Student: The target is the biofilm development protein YmgB/AriR from Cyanophyceae, or possibly one domain of it: MRTSPNQSNLTISQIVERIVSSGKLARREHLMLTSAILSDDKISEEERYQINRVFDYLQTGRLKFVD

The binder is an antibody Fv, with these starting heavy and light chains: VH: QVQLVQSGAEVKKPGASVKVSCKASGYTFTDAYINWVRQAPRQGLEWMGMIDADDIWTRYAQKFKDRVTMTRDTSTSTVYMELSSLRSEDTAVYYCARRPSEYYYNPLDYWGQGTLVTVSS VL: DIVMTQTPLSLSVTPGQPASISCRSSESLLNVWGLTALYWYLHKPGQPPQLLIYLVSNRASGVPDRFSGSGSGTDFTLKISRVEAEDVGVYYCMQFTQGPITFGGGTKVEIK

Backbone model:
Amino acid sequence: MRTSPNQSNLTISQIVERIVSSGKLARREHLMLTSAILSDDKISEEERYQINRVFDYLQTGRLKFVD
Amino acid sequence: QVQLVQSGAEVKKPGASVKVSCKASGYTFTDAYINWVRQAPRQGLEWMGMIDADDIWTRYAQKFKDRVTMTRDTSTSTVYMELSSLRSEDTAVYYCARRPSEYYYNPLDYWGQGTLVTVSS
Amino acid sequence: DIVMTQTPLSLSVTPGQPASISCRSSESLLNVWGLTALYWYLHKPGQPPQLLIYLVSNRASGVPDRFSGSGSGTDFTLKISRVEAEDVGVYYCMQFTQGPITFGGGTKVEIK
Repeated sequence: MRTSPNQSNLTISQIVERIVSSGKLARREHLMLTSAILSDDKISEEERYQINRVFDYLQTGRLKFVD
Repeated sequence: QVQLVQSGAEVKKPGASVKVSCKASGYTFTDAYINWVRQAPRQGLEWMGMIDADDIWTRYAQKFKDRVTMTRDTSTSTVYMELSSLRSEDTAVYYCARRPSEYYYNPLDYWGQGTLVTVSS
Repeated sequence: DIVMTQTPLSLSVTPGQPASISCRSSESLLNVWGLTALYWYLHKPGQPPQLLIYLVSNRASGVPDRFSGSGSGTDFTLKISRVEAEDVGVYYCMQFTQGPITFGGGTKVEIK
């Protein structure tokens, strides 16, 4: 959303939406989201909410690792 | 104040079904999972499954997967657990319990009062 | 499924004396956030189970400080520094790391 069409990088929200809609999580995505949440002071409250949503879904078995 | 209120005791015959309700209040109903846990006489606590009150996603313990169905009604803030093909060993107290969905420490923090289901001929 | 083993099965305690309950898991209880997802509940006669301790060592709201939890890896302990009559009941450990929730078999605490 904040990153416009010229960006080669996906925002956290874009990555999370793709993961949630597919039900699939790559280990590289898990590592990237883990790194983002550990960097605490560099993410917004909305980004934190979205990362926590992915981890909650992984814990309950709603998402699966694909690799 | 969070509260979970369950339907009353039931007596059933083998082969029947039972549907237990759990009415939630004191929080935003769709912000949590409801879990079902039972305790048979002289037994420990046994997790049966959970339902996401937001979108009806469910996960059932393998033991109950073919006999349990969990549903909810957002208009009444109520979750239902239905157990079919009842046997005498299904005699137990059935509890609903809340797990917050937005928080990673995620205990079963509030419990209903329990519903005794007795299965006898 | 992660198997939770509690010892002892029962305790008979003189009022004012300490009690200690062990819980062992068949595998690590680290969850996807790197937290140890181990919880303690008390099931008193005639009441629903009540949360005592979350994430190994944190007391739930309203739980007296005579209750403490500790442990790491697969070995966990609940301690009651001075058992009171109101502490009677069955104590359960619970885990929710990644997979189905499982409980220990329970430890009955009673006053002699």

Where does it sit on the target?

Tutor: Mainly on a helical stretch that presents Asn52, Phe55, Asp56, Leu58, Gln59 and Thr60, and on the following loop with Gly61 and Arg62. Residues without a prefix are the target's, while H: and L: mark the binder's heavy and light chains, each numbered sequentially. All the structures and effects on binding we discuss are computed predictions, not laboratory measurements.

The heavy chain supplies the charge pairs: H:Arg99 with Asp56, and both H:Asp52 and H:Asp55 with Arg62. It also surrounds Thr60 with H:Tyr33, H:Met50, H:Trp57 and H:Arg59. Gln59 makes hydrogen bonds with H:Asn106 and the backbones of L:Phe96 and L:Gly99, while L:Val32 and L:Trp33 lie against Phe55. We compare each mutant with the template, meaning the best design so far.

Student: What happens with valine in place of L:Thr97, in CDR-L3?

Tutor: The swap is predicted to be tolerated, with no real change, so the template stays. Threonine and valine are similar in shape, and each only grazes Gln59. Elsewhere H:Tyr104 picks up contacts with Asp56 and Gln59, to no net benefit. The threonine hydroxyl seems to contribute little.

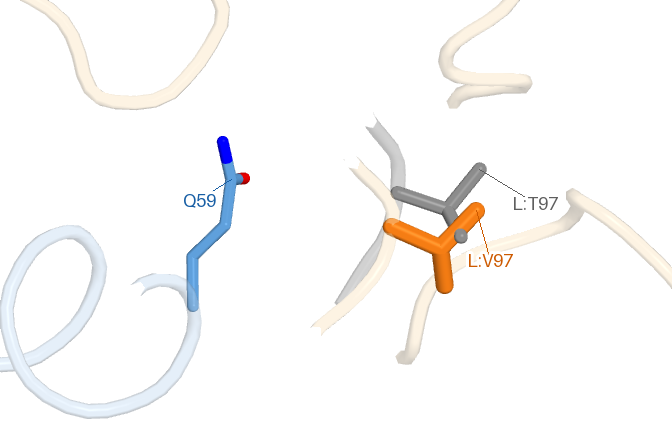
Valine (orange, the new side chain) in place of L:Thr97 (gray, the old one), with target Gln59 in blue. Here and below, any dashes link polar atoms that lie close in one sampled model; some don't hold up in repeat predictions, and the text doesn't count them.

Student: And phenylalanine in place of H:Tyr33, in CDR-H1?

Tutor: Computed binding goes down sharply. The tyrosine rests its ring on Thr60 and hydrogen-bonds to Asp56, whereas the mutant cannot be placed reliably on the target. Since phenylalanine lacks only the hydroxyl, the bond to Asp56 is probably an important anchor.

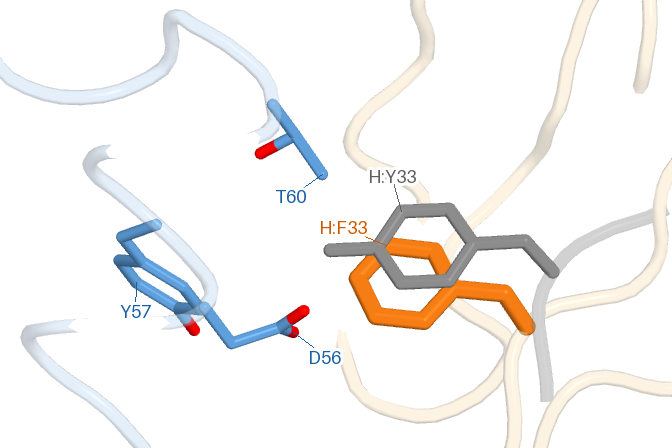
Phenylalanine in place of H:Tyr33, with target Asp56, Tyr57 and Thr60.

Student: In CDR-H2, what about phenylalanine in place of H:Trp57?

Tutor: That mutant scores far below the template. Tryptophan spreads its double ring over Thr60, Gly61 and Arg62, where the helix turns into a loop. With phenylalanine, no dependable binding arrangement emerges. A single ring may cover too little of that surface.

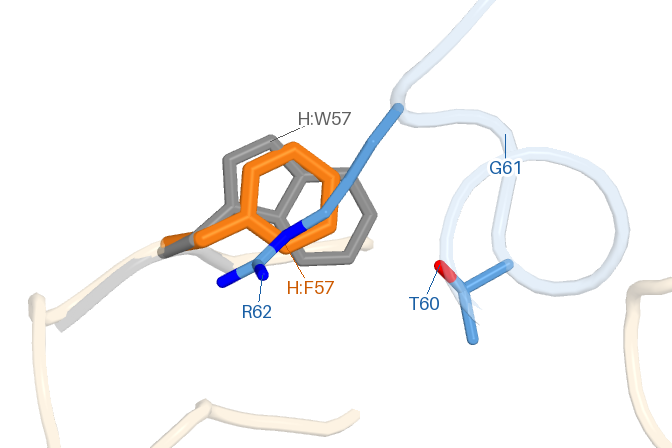
Phenylalanine in place of H:Trp57, with target Thr60, Gly61 and Arg62.

Student: What does glutamine in place of H:Trp57 do?

Tutor: It is predicted to weaken binding greatly, and the antibody's position again becomes uncertain. Glutamine can donate a hydrogen bond, as tryptophan can, but the tryptophan's contacts here are all packing. A flexible polar chain is presumably a poor substitute for a broad, flat face.

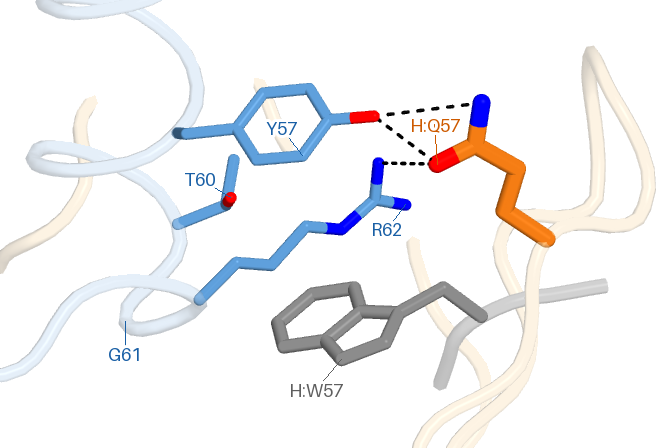
Glutamine in place of H:Trp57, with target Tyr57, Thr60, Gly61 and Arg62.

Student: And aspartate in place of H:Trp57?

Tutor: This is also predicted to be severely damaging, with no trustworthy complex to inspect. An acid near Arg62 might look attractive, but that arginine already pairs with H:Asp52 and H:Asp55. Another acid likely adds little while giving up the ring's packing.

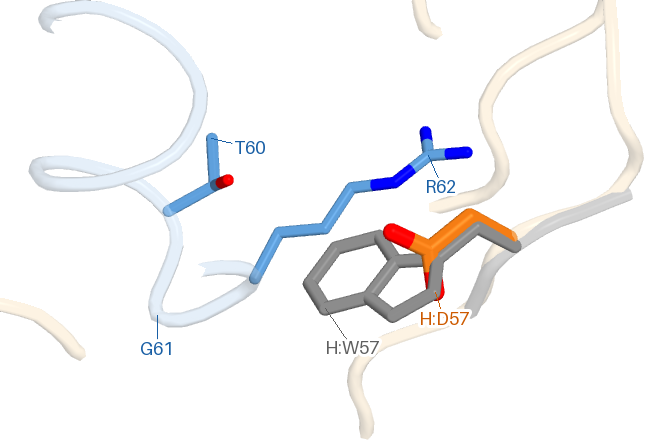
Aspartate in place of H:Trp57, laid onto the template's pose, with target Thr60, Gly61 and Arg62.

Student: Over in CDR-L1, how does leucine in place of L:Trp33 fare?

Tutor: It is predicted to strengthen binding, and this mutant becomes the template. The tryptophan hydrogen-bonds to Asn52 and lies against Phe55, Asp56 and Gln59. Leucine keeps only Phe55 of these and adds Thr34, while L:Phe96 loses its contact with Thr60. The contacts alone don't explain the gain. Perhaps a smaller side chain fits more comfortably beside Phe55.

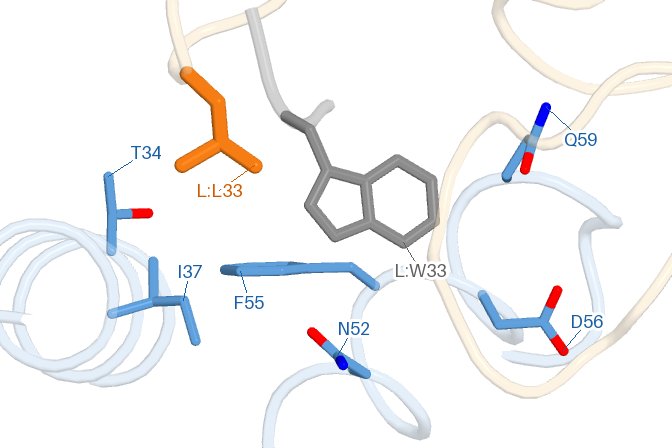
Leucine in place of L:Trp33, with target Thr34, Ile37, Asn52, Phe55, Asp56 and Gln59.

Student: What about histidine in place of H:Arg59, in CDR-H2?

Tutor: Computed binding goes down, so arginine stays. Either residue hydrogen-bonds to the backbone of Thr60. In the mutant, L:Phe96 regains its contact with Thr60, but H:Arg99 loses a hydrogen bond it makes to Gln59 in the template. The shorter histidine may reach the same backbone only at the cost of shifting its neighbours.

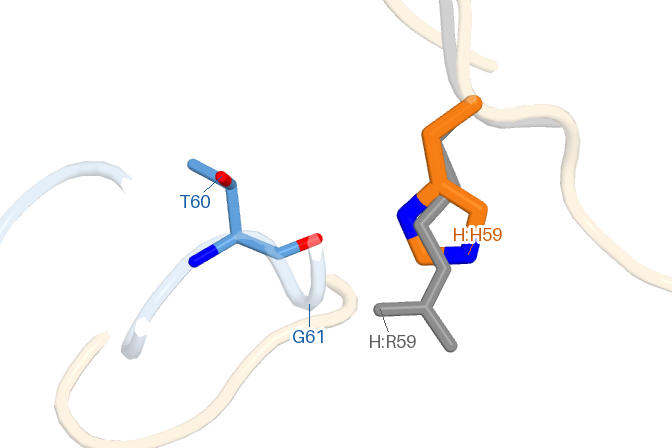
Histidine in place of H:Arg59, with target Thr60 and Gly61.

Student: With L:Leu33 now present, what comes of phenylalanine in place of H:Trp57?

Tutor: It scores below the template, though the drop is less severe than before. This time the contacts can be read: phenylalanine still lies against Arg62 but no longer reaches Thr60. H:Arg99 also loses its bond to Gln59. New contacts from H:Tyr33 to Arg62 and from L:Leu33 to Leu38 do not compensate. That supports the idea that the larger ring is needed to span Thr60 and Arg62.

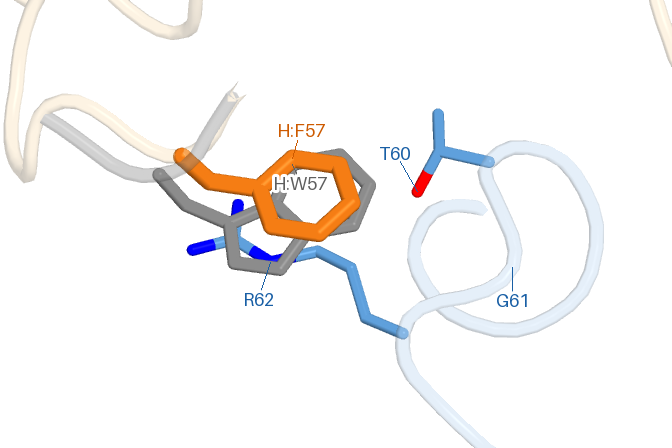
Phenylalanine in place of H:Trp57 in the L:Leu33 template, with target Thr60, Gly61 and Arg62.

Student: And glutamate in place of H:Asp52, in the same loop?

Tutor: Computed binding is essentially unchanged, and the template keeps its aspartate. Both acids form the salt bridge to Arg62. Elsewhere L:Phe96 gains contact with Thr60, and L:Leu33 lets go of Thr34. The long, flexible arginine can probably accommodate an extra methylene in its partner.

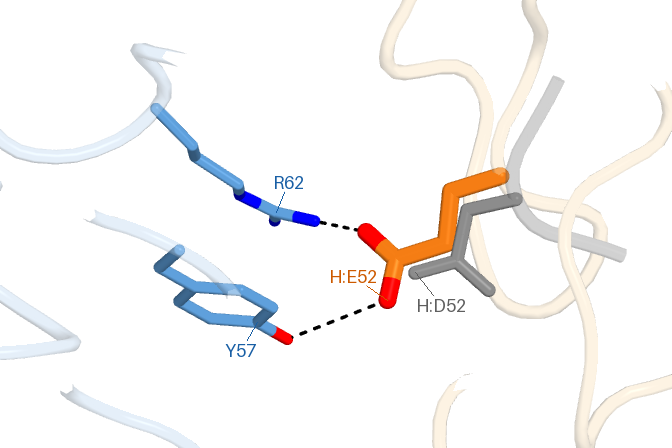
Glutamate in place of H:Asp52, with target Tyr57 and Arg62.

Student: Back in CDR-L1, what does asparagine in place of L:Leu33 do?

Tutor: The swap is predicted to be advantageous and is carried into the template. Asparagine gives up the contact with Thr34, stays against Phe55 and hydrogen-bonds to His30. L:Phe96 returns to Thr60 as well. Against that, H:Arg99 loses its bond to Gln59, and H:Arg59 comes near the like charge of Lys64. Asparagine is roughly as compact as leucine, so the gain plausibly comes from its amide finding a polar partner.

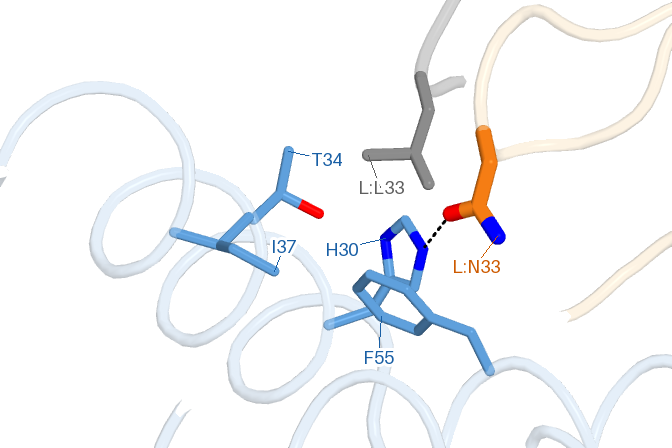
Asparagine in place of L:Leu33, with target His30, Thr34, Ile37 and Phe55.

Student: In CDR-H3, what about arginine in place of H:Tyr104?

Tutor: Computed binding goes up, making this mutant the template. The tyrosine lies against Asn52, Phe55 and Asp56, yet the arginine has no lasting contact with the target. What changes is the rest of the loop. The backbones of H:Ser101 and H:Tyr103 now hydrogen-bond to Asn52, and H:Tyr103 settles against Phe55. H:Tyr105 loses its contacts with Gln59, and H:Arg59 is no longer close to Lys64. The benefit looks indirect: replacing one tyrosine may let its neighbour take up a better position.

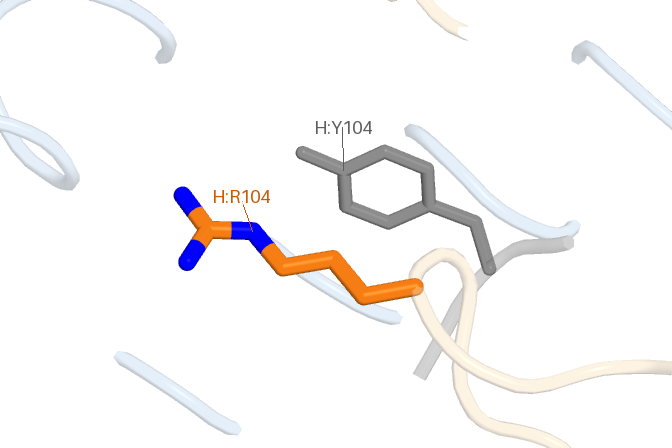
Arginine in place of H:Tyr104, with the previous binder laid onto the new pose and no target residue near enough to draw.

Student: How does leucine in place of L:Asn31, in CDR-L1, turn out?

Tutor: It scores far below the template. The asparagine only brushes Gln59, while leucine presses against it, and L:Val32 gains contact with His30. However, L:Asn33 loses its hydrogen bonds to His30 and to the Phe55 backbone. L:Asn31 may help hold the loop in the shape those bonds require, and extra nonpolar contact seems a poor trade for them.

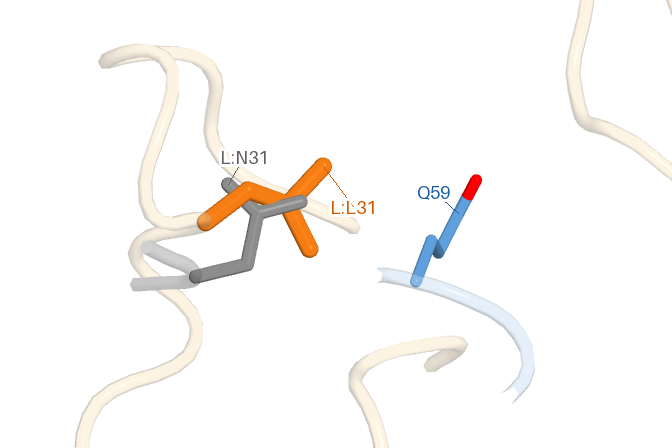
Leucine in place of L:Asn31, with target Gln59.

Student: And next door, proline in place of L:Val32?

Tutor: That is predicted to weaken binding, so valine remains. Proline keeps the valine's contacts with Leu58 and Phe65 and adds a backbone hydrogen bond to His30, while L:Asn31 comes to rest on Gln59. But L:Asn33 loses its own bond to His30. Proline restricts the backbone, and may bend the loop into a less suitable shape.

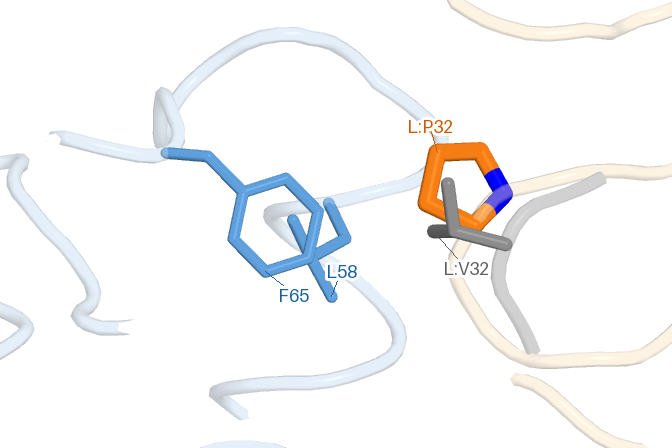
Proline in place of L:Val32, with target Leu58 and Phe65.

Student: What happens with glutamate in place of H:Arg99, in CDR-H3?

Tutor: Computed binding goes down steeply. The arginine forms a salt bridge with Asp56, and the mutant has no well-defined position on the target. Reversing the charge would set one acid against another, likely turning attraction into repulsion.

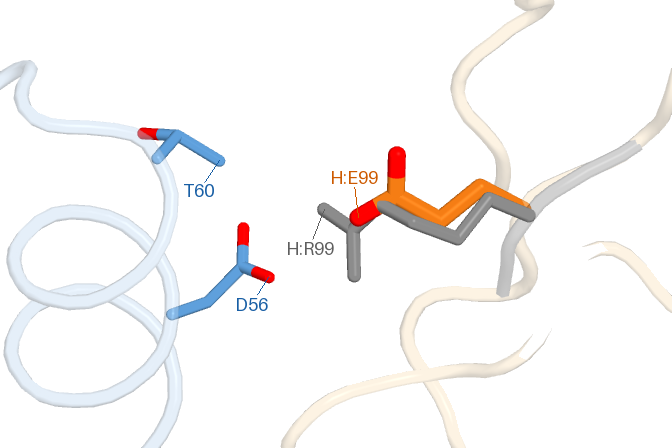
Glutamate in place of H:Arg99, laid onto the template's pose, with target Asp56 and Thr60.

Student: And tyrosine in place of L:Thr97, in CDR-L3?

Tutor: The swap is predicted to be highly damaging, and the template is unchanged. The threonine hardly meets Gln59, and the mutant's placement is too uncertain for contacts to give a reason. Since valine is tolerated here in the starting design, the trouble may be size, with a bulky ring disturbing the loop whose backbone holds Gln59.

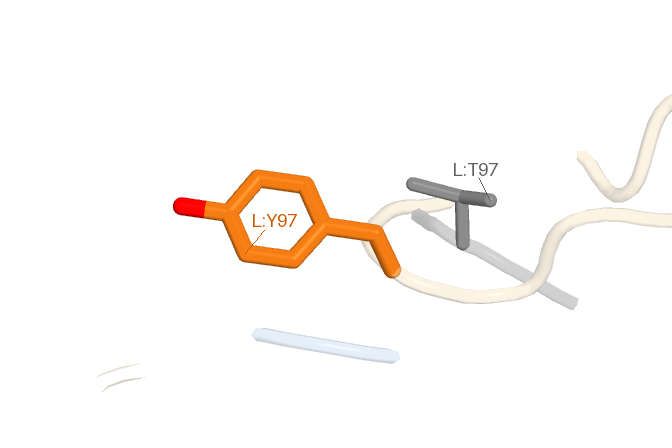
Tyrosine in place of L:Thr97, with no target residue near enough to draw.

Student: Which design ranks highest overall?

Tutor: The one with asparagine in place of L:Trp33 and arginine in place of H:Tyr104. Its predicted binding is far stronger than the starting design's, and its interface is modelled with confidence. Its sequence is: VH: QVQLVQSGAEVKKPGASVKVSCKASGYTFTDAYINWVRQAPRQGLEWMGMIDADDIWTRYAQKFKDRVTMTRDTSTSTVYMELSSLRSEDTAVYYCARRPSEYRYNPLDYWGQGTLVTVSS VL: DIVMTQTPLSLSVTPGQPASISCRSSESLLNVNGLTALYWYLHKPGQPPQLLIYLVSNRASGVPDRFSGSGSGTDFTLKISRVEAEDVGVYYCMQFTQGPITFGGGTKVEIK

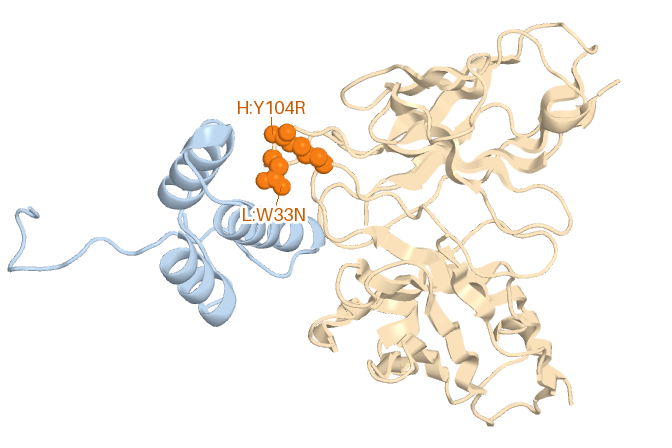
The whole final complex, with the target in pale blue, the binder in pale orange and the side chains that differ from the start as orange spheres.

Student: So what does this target want from a binder?

Tutor: Around Asp56, the predictions favor the positive charge of H:Arg99 and the hydroxyl of H:Tyr33. Across Thr60 and Arg62 they favor the broad ring of H:Trp57, with arginine preferred to histidine at H:59. Arg62 pairs with acids at H:52 and H:55, and either aspartate or glutamate serves at H:52. Gln59 is held by H:Asn106 and the CDR-L3 backbone, though no swap tests those bonds directly.

Near Phe55 and His30, they favor a compact polar residue at L:33, with asparagine above leucine and leucine above tryptophan. Beside it, they favor keeping L:Asn31, and L:Val32 against Leu58 and Phe65. Arginine is preferred to tyrosine at H:104, apparently because H:Tyr103 can then engage Asn52 and Phe55.

The predictions argue against reversing the charge at H:99, removing the hydroxyl at H:33 or shrinking the ring at H:57. They also disfavor proline at L:32, leucine at L:31 and a bulky ring at L:97, even though the original residues at those last two positions scarcely touch the target.